# Side-chain replacements in a minibinder against a PssE/Cps14G glycosyltransferase

The target is a PssE/Cps14G family polysaccharide biosynthesis glycosyltransferase from Bacteroidota.

Target sequence: MILVLLGTFPTQFERPLVAIDSLCREGIIREKVIVQNGFTEFPSQYLSYKPFLPVEELDQLYKEARIIISHAGSGSLLKGLKMGKKIIAIPRMPKYGEVVDEHQMEILSEFEKENYLLGWRESDDLKELLLRINKFEPQPFVSKKQNIIDFLDSYINAL

Starting binder sequence: SRRRRARRAKRAAARRFLDFLRENAVRPDADSPDPEVRAEGYRYEREFRRLYYELRRAAEAYEAAARTGRERRESRRSVRNVDKVYRESLLL

This is the structural model for those sequences.
Amino acid sequence: MILVLLGTFPTQFERPLVAIDSLCREGIIREKVIVQNGFTEFPSQYLSYKPFLPVEELDQLYKEARIIISHAGSGSLLKGLKMGKKIIAIPRMPKYGEVVDEHQMEILSEFEKENYLLGWRESDDLKELLLRINKFEPQPFVSKKQNIIDFLDSYINAL
Amino acid sequence: SRRRRARRAKRAAARRFLDFLRENAVRPDADSPDPEVRAEGYRYEREFRRLYYELRRAAEAYEAAARTGRERRESRRSVRNVDKVYRESLLL
């Protein structure tokens, strides 16, 4: 099963759904696609929408997912990474009215640098990303919190 | 002096950011289906950014108070280090 996470921002984010629906129509995606769509509306006979999910049901979908396609929100990405899931992340962008700033682009860049996931940017083809993600070996998630704490301690004391 | 005041301000801002990271062991999920958890996530992100910008402004003021090439290099490294902390903290 493919789990799609659009986040809970009040703006529309249909760009990933257009591409996924197209691959479903072409027979390239043949497995169940479950979408946590939030406020986004996009008619499709192939996509199973779940706008509101109890935490327990969402957790079960994370466990069942073969691939996660997610907006570049830290919460959604970290949850999947901590479970060792293969993730394709697409950032909401200001140019499409999806968000007001570049924050998701910053998040995506940092996760990509660590080889935690594959990024889905405007120049990328989803069909090709789906082939790549099958062979992709994500780095195990390692929290850098203590490193940041140690750095700030050193930074404060080194002056 | 201006440089000493800027350094103290930078140190204070760094300590506030450090305290925030220690006090918030877990980043609340701003994408949570639970509206209370989601609201906590938004508050976390707003405070996180506020603390970062305070620290960055203080580091920039410290750079602006540099009088020598050595002080300038020190101050530029400090700004780069603050930006690095921000970026790595996005992975928390």
């Amino acid at each position: 099963m493919i789990l799609v996470l659009l986040g809970t921002f009040p703006t529309q984010f249909e760009r990933p759904l257009v591409a996924i629906d197209s691959l479903c129509r072409e027979g390239i995606i043949r497995e169940k696609v479950i979408v946590q769509n939030g406020f986004t509306e996009f008619p499709s006979q192939y996509l199973s929408y779940k706008p509101f999910l109890p935490v327990e049901e969402l957790d079960q979908l994370y466990k069942e997912a073969r691939i996660i396609i997610s907006h570049a929100g830290s919460g959604s990405l970290l949850k999947g990474l901590k479970m060792g899931k293969k993730i394709i992340a697409i950032p909401r962008m200001p140019k499409y009215g999806e968000v007001v700033d570049e924050h998701q682009m910053e998040i995506l860049s940092e996760f990509e640098k660590e080889n935690y996931l594959l990024g889905w940017r405007e120049s990328d083809d989803l069909k090709e990303l789906l082939l790549r993600i099958n062979k992709f070996e994500p780095q195990p998630f390692v929290s850098k919190k203590q490193n940041i704490i140690d750095f700030l301690d050193s930074y404060i004391n080194a002056l | 002096s201006r440089r000493r005041r800027a350094r103290r301000a930078k140190r204070a801002a760094a300590r506030r950011f450090l305290d925030f990271l220690r006090e918030n062991a877990v980043r609340p999920d701003a994408d949570s289906p639970d509206p209370e958890v989601r609201a906590e996530g938004y508050r976390y992100e707003r405070e996180f950014r506020r603390l970062y910008y305070e620290l960055r402004r203080a580091a920039e003021a410290y750079e602006a108070a540099a009088r020598t090439g050595r002080e300038r290099r020190e101050s530029r490294r400090s700004v780069r280090n603050v930006d690095k902390v921000y970026r790595e903290s996005l992975l928390l």

All structures and effects here are computed rather than measured, with each outcome drawn from a comparison of predicted interfaces.

## Helix 3 and the target's Glu110

Which word fits the predicted binding of the L91V variant, stronger or weaker? Neither; it is about equal. Leu91, in the binder's helix 3, rests against the target's Glu110, Phe111 and Glu114. The shorter, branched valine keeps Glu110 and Phe111 and trades Glu114 for Tyr116. Either aliphatic side chain seems to cover this patch adequately, and the starting design remains the parent sequence.

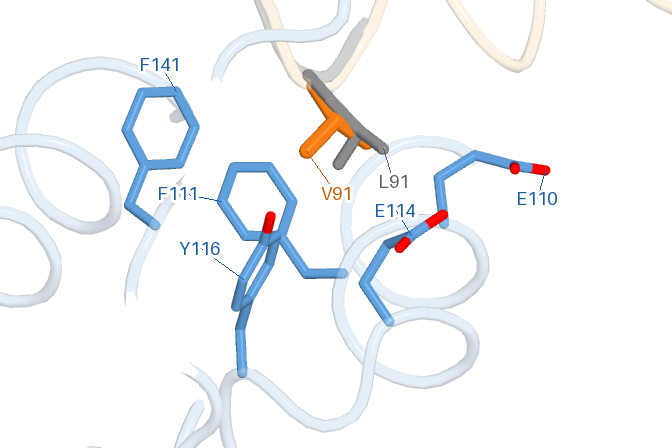
L91V beside the target's Glu110, Phe111, Glu114 and Tyr116, with the old side chain in gray, the new one in orange and target residues in blue. Throughout, dashed lines are the polar contacts of just the one model drawn; the discussion ignores those that don't recur across predictions.

Does R87A weaken predicted binding? No, it looks unaffected. Arg87, also in the binder's helix 3, lies against the target's Glu110 but brings its positive charge near that of the target's Lys113. Alanine removes this pairing of like charges and still touches Glu110. Any relief may be offset by giving up a long side chain beside an acidic neighbour. The parent sequence keeps Arg87.

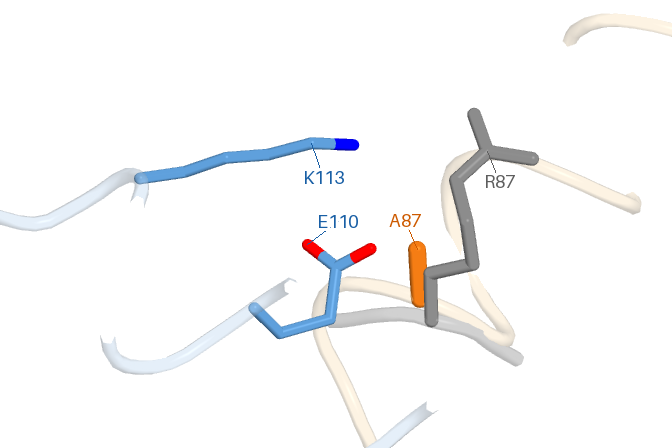
R87A with the target's Glu110 and Lys113.

## The binder's loop and helix 2

Is P33N expected to favour or disfavour binding to the target? It does neither. Pro33, in the loop between the binder's first two helices, contacts the target's Leu53 and Val55. Asparagine instead meets Phe52 and Leu53 and forms a hydrogen bond with the Leu53 backbone. The new polar contact plausibly makes up for the lost hydrophobic one, and the replacement is not kept.

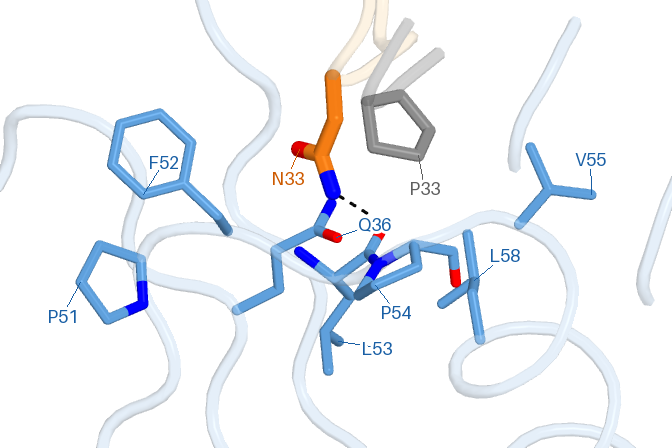
P33N near the target's Phe52, Leu53 and Val55.

Does Y42R make this a better or a worse binder in the model? Neither; it stays comparable. Tyr42, in the binder's helix 2, sets its ring against the target's Phe9. Arginine gives that up for a hydrogen bond to the target's Thr8, while the binder's Arg7 and Arg11 lose touch with the target's Leu159. In this background the exchange appears roughly even, so Tyr42 stays.

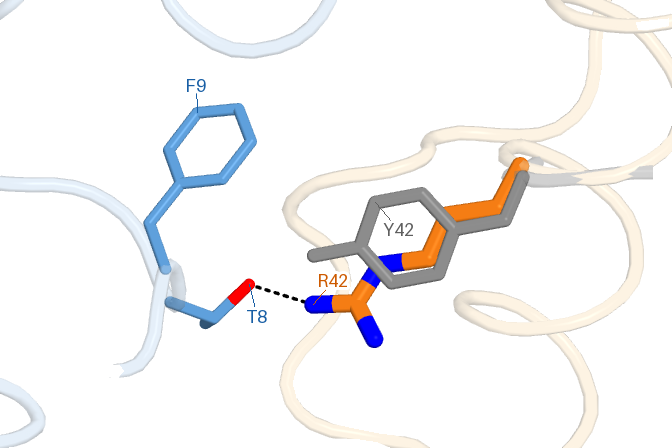
Y42R with the target's Thr8 and Phe9.

Is the A25P variant predicted to bind more strongly or more weakly? Neither; it comes out about equal. The binder's loop residue Ala25 forms a hydrogen bond to the target's Lys145 through its backbone, and proline preserves it. Proline has no amide hydrogen but retains a carbonyl, which probably explains why the bond survives. Nearby, the binder's Arg27 gains a hydrogen bond to the target's Ser74 and its Ala30 loses one to the target's Thr8. The parent sequence is unchanged.

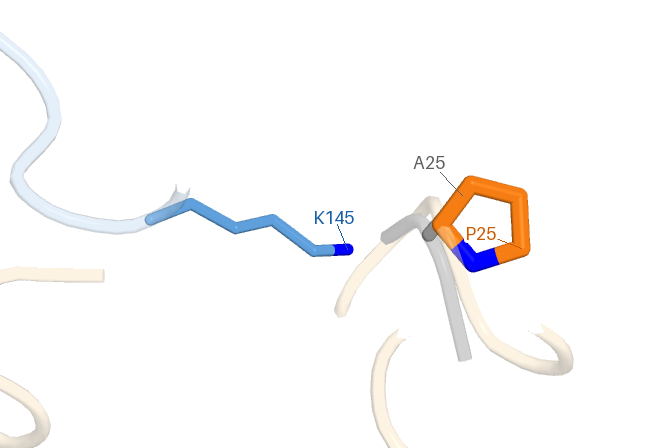
A25P beside the target's Lys145.

Does D29N weaken binding in the prediction? No, it strengthens it. Asp29, in the same binder loop, only grazes the target's Gly75 and Ser76. Asparagine settles against Gly75, and the binder's Asp31 adds a hydrogen bond to the Ser76 backbone. The two side chains are nearly the same size, so losing the charge is the likely cause: a neutral amide may sit more easily against the target, especially with another aspartate so close. D29N enters the parent sequence.

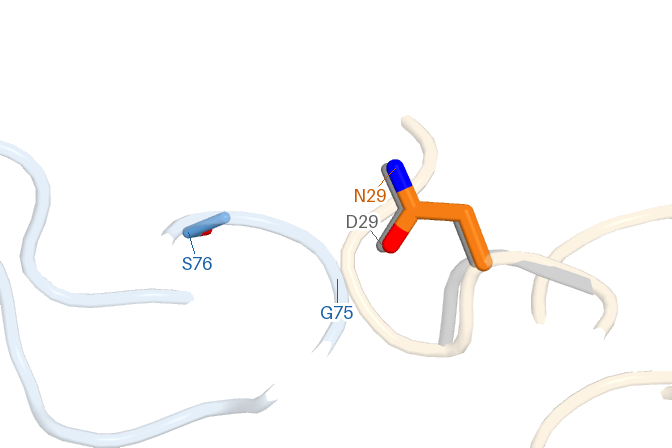
D29N with the target's Gly75 and Ser76.

Does the model suggest that R38L favours or disfavours binding? It disfavours binding. Arg38 reaches from the binder's helix 2 to lie against the target's Thr8, whereas leucine hardly makes contact. A shorter, wholly nonpolar side chain seems a poor match for this small polar residue. A salt bridge appears between the binder's Arg87 and the target's Glu110, but the replacement still falls short and is dropped.

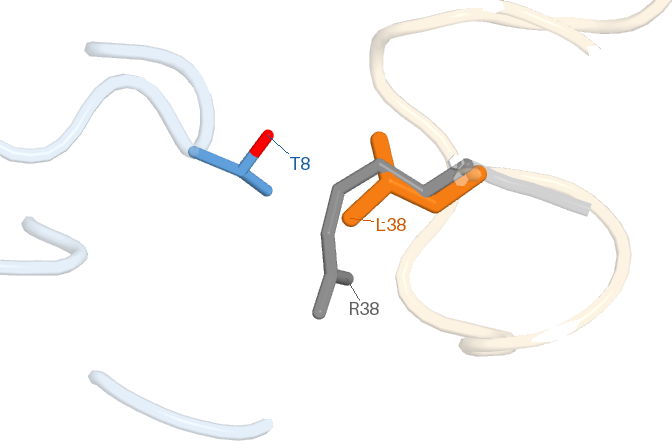
R38L near the target's Thr8.

Would R38Q be expected to give a better or a worse binder? A much better one. Glutamine maintains the contact that the binder's Arg38 makes with the target's Thr8, and the binder's Tyr42 gains a hydrogen bond to the backbone of the target's Phe9. The salt bridge from binder Arg87 to target Glu110 appears again, but it also accompanies leucine and so cannot explain the gain alone. Taken together, the variants suggest that position 38 suits a polar, uncharged side chain that still reaches Thr8. R38Q joins D29N in the parent sequence.

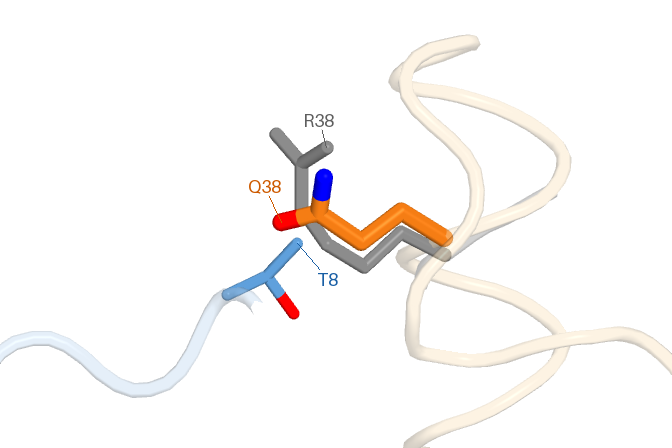
R38Q next to the target's Thr8.

## Positions along helices 3 and 2

Which describes the computed binding of the L91F variant, stronger or weaker? Much weaker. Phenylalanine in the binder's helix 3 keeps leucine's contacts with the target's Glu110, Phe111 and Glu114, extends to Tyr116, Phe141 and Lys144, and makes a backbone hydrogen bond with Lys144. Elsewhere, however, the binder's Arg22 leaves the target's Ile149, its Arg27 leaves Ser74, and its Tyr42 loses the bond to the Phe9 backbone. Since the smaller valine is tolerated, one reading is that the ring is too bulky and shifts the binder's seating. More local contact need not improve the whole interface, and Leu91 stays.

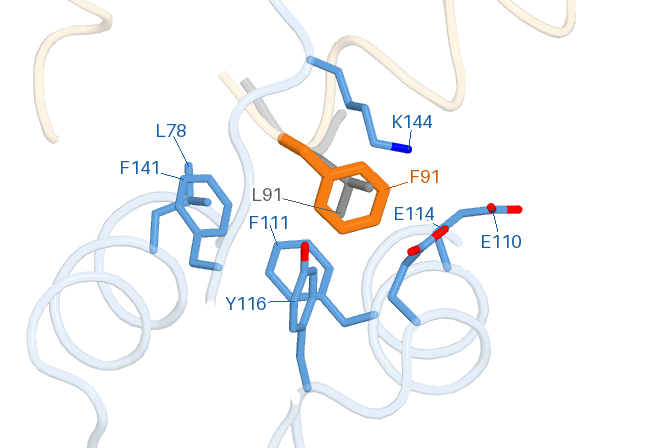
L91F among the target's Glu110, Phe111, Glu114, Tyr116, Phe141 and Lys144.

Is L51A predicted to weaken binding? No, binding looks unaffected. Position 51, in the binder's helix 2, has no consistent contact with the target as either leucine or alanine, which fits the lack of effect. A distant hydrogen bond forms between the binder's Arg11 and the backbone of the target's Leu159 without evident benefit. This step leaves the parent sequence as it is.

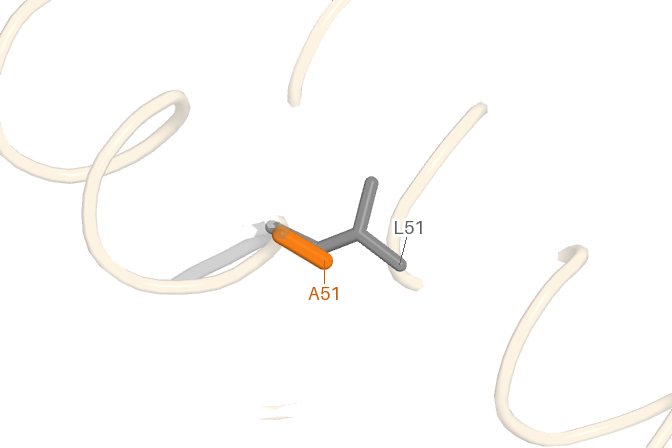
L51A, with no target residue near enough to be drawn.

## Polar contacts around the target's Ser76, Asp153 and Thr8

Should D31R favour or disfavour binding, according to the model? It strongly disfavours binding. Asp31, in the binder's loop, forms hydrogen bonds with the target's His71 and Ser76, including the Ser76 backbone. The arginine variant yields no reliable bound arrangement, so its contacts cannot be described. A long, positive hydrogen-bond donor presumably cannot stand in for a compact, negative acceptor here. Asp31 is retained.

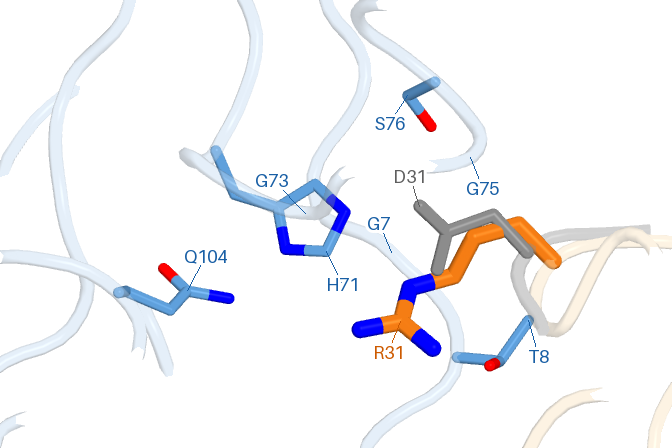
D31R laid onto the earlier design's pose, near the target's Thr8, His71, Gly75 and Ser76.

Does R22H turn this into a better or a worse predicted binder? A worse one. Arg22, in the binder's helix 1, lies along the target's Ile149 and forms a salt bridge with its Asp153. Histidine keeps the Ile149 contact but loses the bridge. It is shorter and mostly uncharged at neutral pH, so the missing charge pair is the likely cost. The parent sequence keeps Arg22.

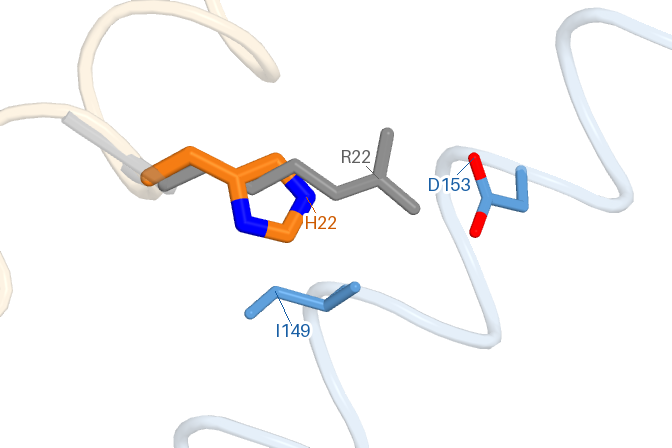
R22H with the target's Ile149 and Asp153.

For the D31H variant, is modelled binding stronger or weaker? Far weaker. Histidine in the binder's loop touches the target's Gly7, Thr8, Phe9 and His71 and forms hydrogen bonds with Thr8, but aspartate's bonds to His71 and Ser76 are gone. The binder's Tyr42 also loses its bond to the backbone of the target's Phe9. Together with the arginine result, this suggests a site that needs a small acidic group, for which new contacts nearby are no substitute. The replacement is discarded.

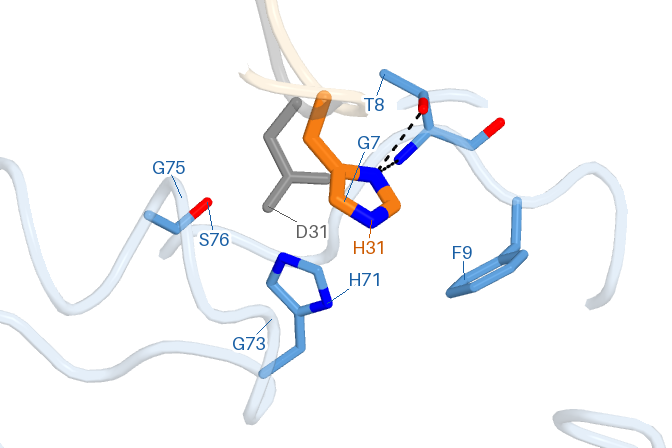
D31H amid the target's Gly7, Thr8, Phe9, His71 and Ser76.

Does Y42R weaken predicted binding now that the parent sequence carries D29N+R38Q? Yes, it does. In this background, Tyr42 of the binder's helix 2 forms hydrogen bonds with both the target's Thr8 and the backbone of its Phe9. Arginine keeps only the Thr8 bond, and farther away the binder's Tyr86 loses a hydrogen bond to the target's His103. The same replacement is neutral in the starting design, where tyrosine simply rests on Phe9, so it probably costs more here because tyrosine is doing more. Tyr42 stays.

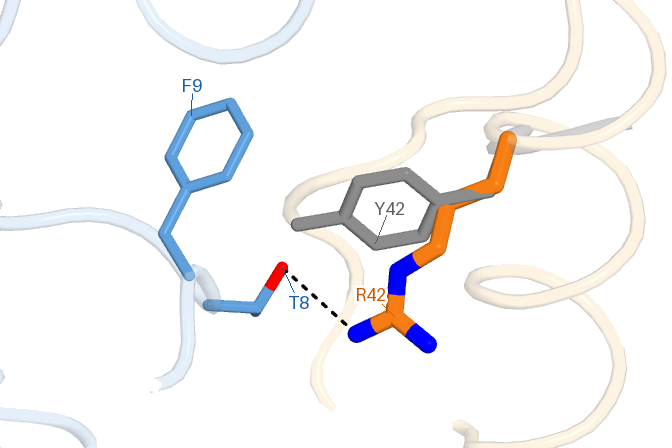
Y42R in the D29N+R38Q background, with the target's Thr8 and Phe9.

## Helix 1 and the target's Tyr155 and Leu159

Is K10L computed to favour or disfavour binding? It favours binding. Lys10, in the binder's helix 1, lies against the target's Tyr155 and forms a hydrogen bond with it. Leucine gives up both interactions and meets the target's Leu159 instead. The binder's Asn81 now touches Tyr155, and its Arg11 bonds to the Leu159 backbone, although that bond also appears in neutral variants. The hydrophobic pairing of two leucines is the more plausible source of the gain. K10L is carried forward.

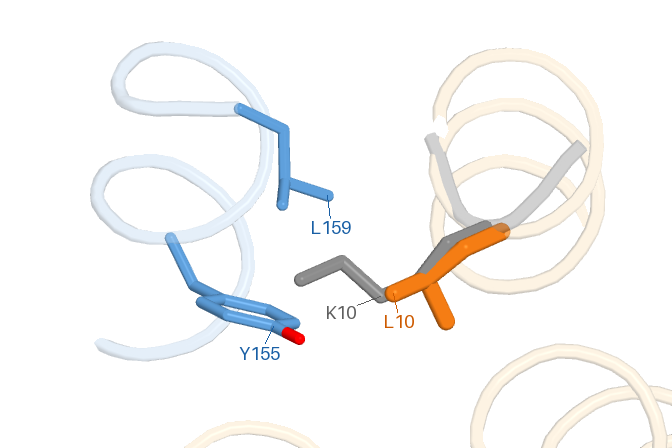
K10L beside the target's Tyr155 and Leu159.

## What this target wants from a binder

The best design overall is K10L+D29N+R38Q, which has a confidently modelled interface and is predicted to bind far better than the starting design.

Final binder sequence: SRRRRARRALRAAARRFLDFLRENAVRPNADSPDPEVQAEGYRYEREFRRLYYELRRAAEAYEAAARTGRERRESRRSVRNVDKVYRESLLL

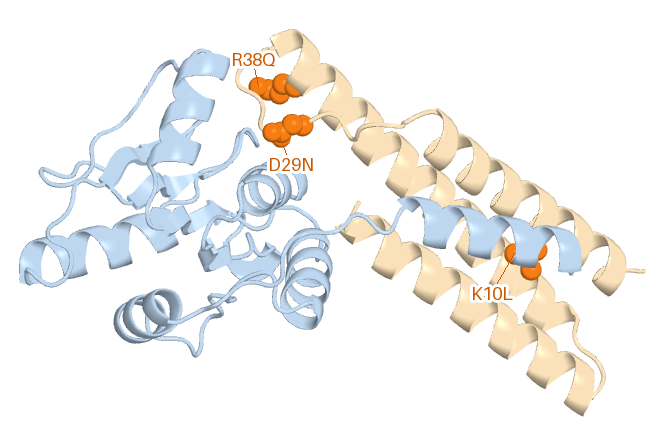
The whole final complex, with the target in pale blue, the binder in pale orange and the side chains that differ from the start as orange spheres.

Around the target's Thr8, Phe9, His71, Gly75 and Ser76, the predictions favour precise polar contacts: aspartate at binder position 31, a neutral amide at 29, glutamine at 38 and, in that setting, tyrosine at 42. Along the target's stretch from Ile149 to Leu159, they favour arginine at binder position 22 to pair with Asp153, and leucine at 10 to meet Leu159. The binder's Phe17, Leu18 and Val85 also cover this stretch, and its Arg49 pairs with the target's Asp101, though none of these is tested by replacement.

Beside the target's Phe111, a modest aliphatic side chain, leucine or valine, suits binder position 91. Binder positions 25, 33, 51 and 87 each tolerate the replacement tried, without gain. The predictions argue against arginine or histidine at 31, phenylalanine at 91, leucine at 38, histidine at 22, and arginine at 42 once the tyrosine's hydrogen bonds are in place.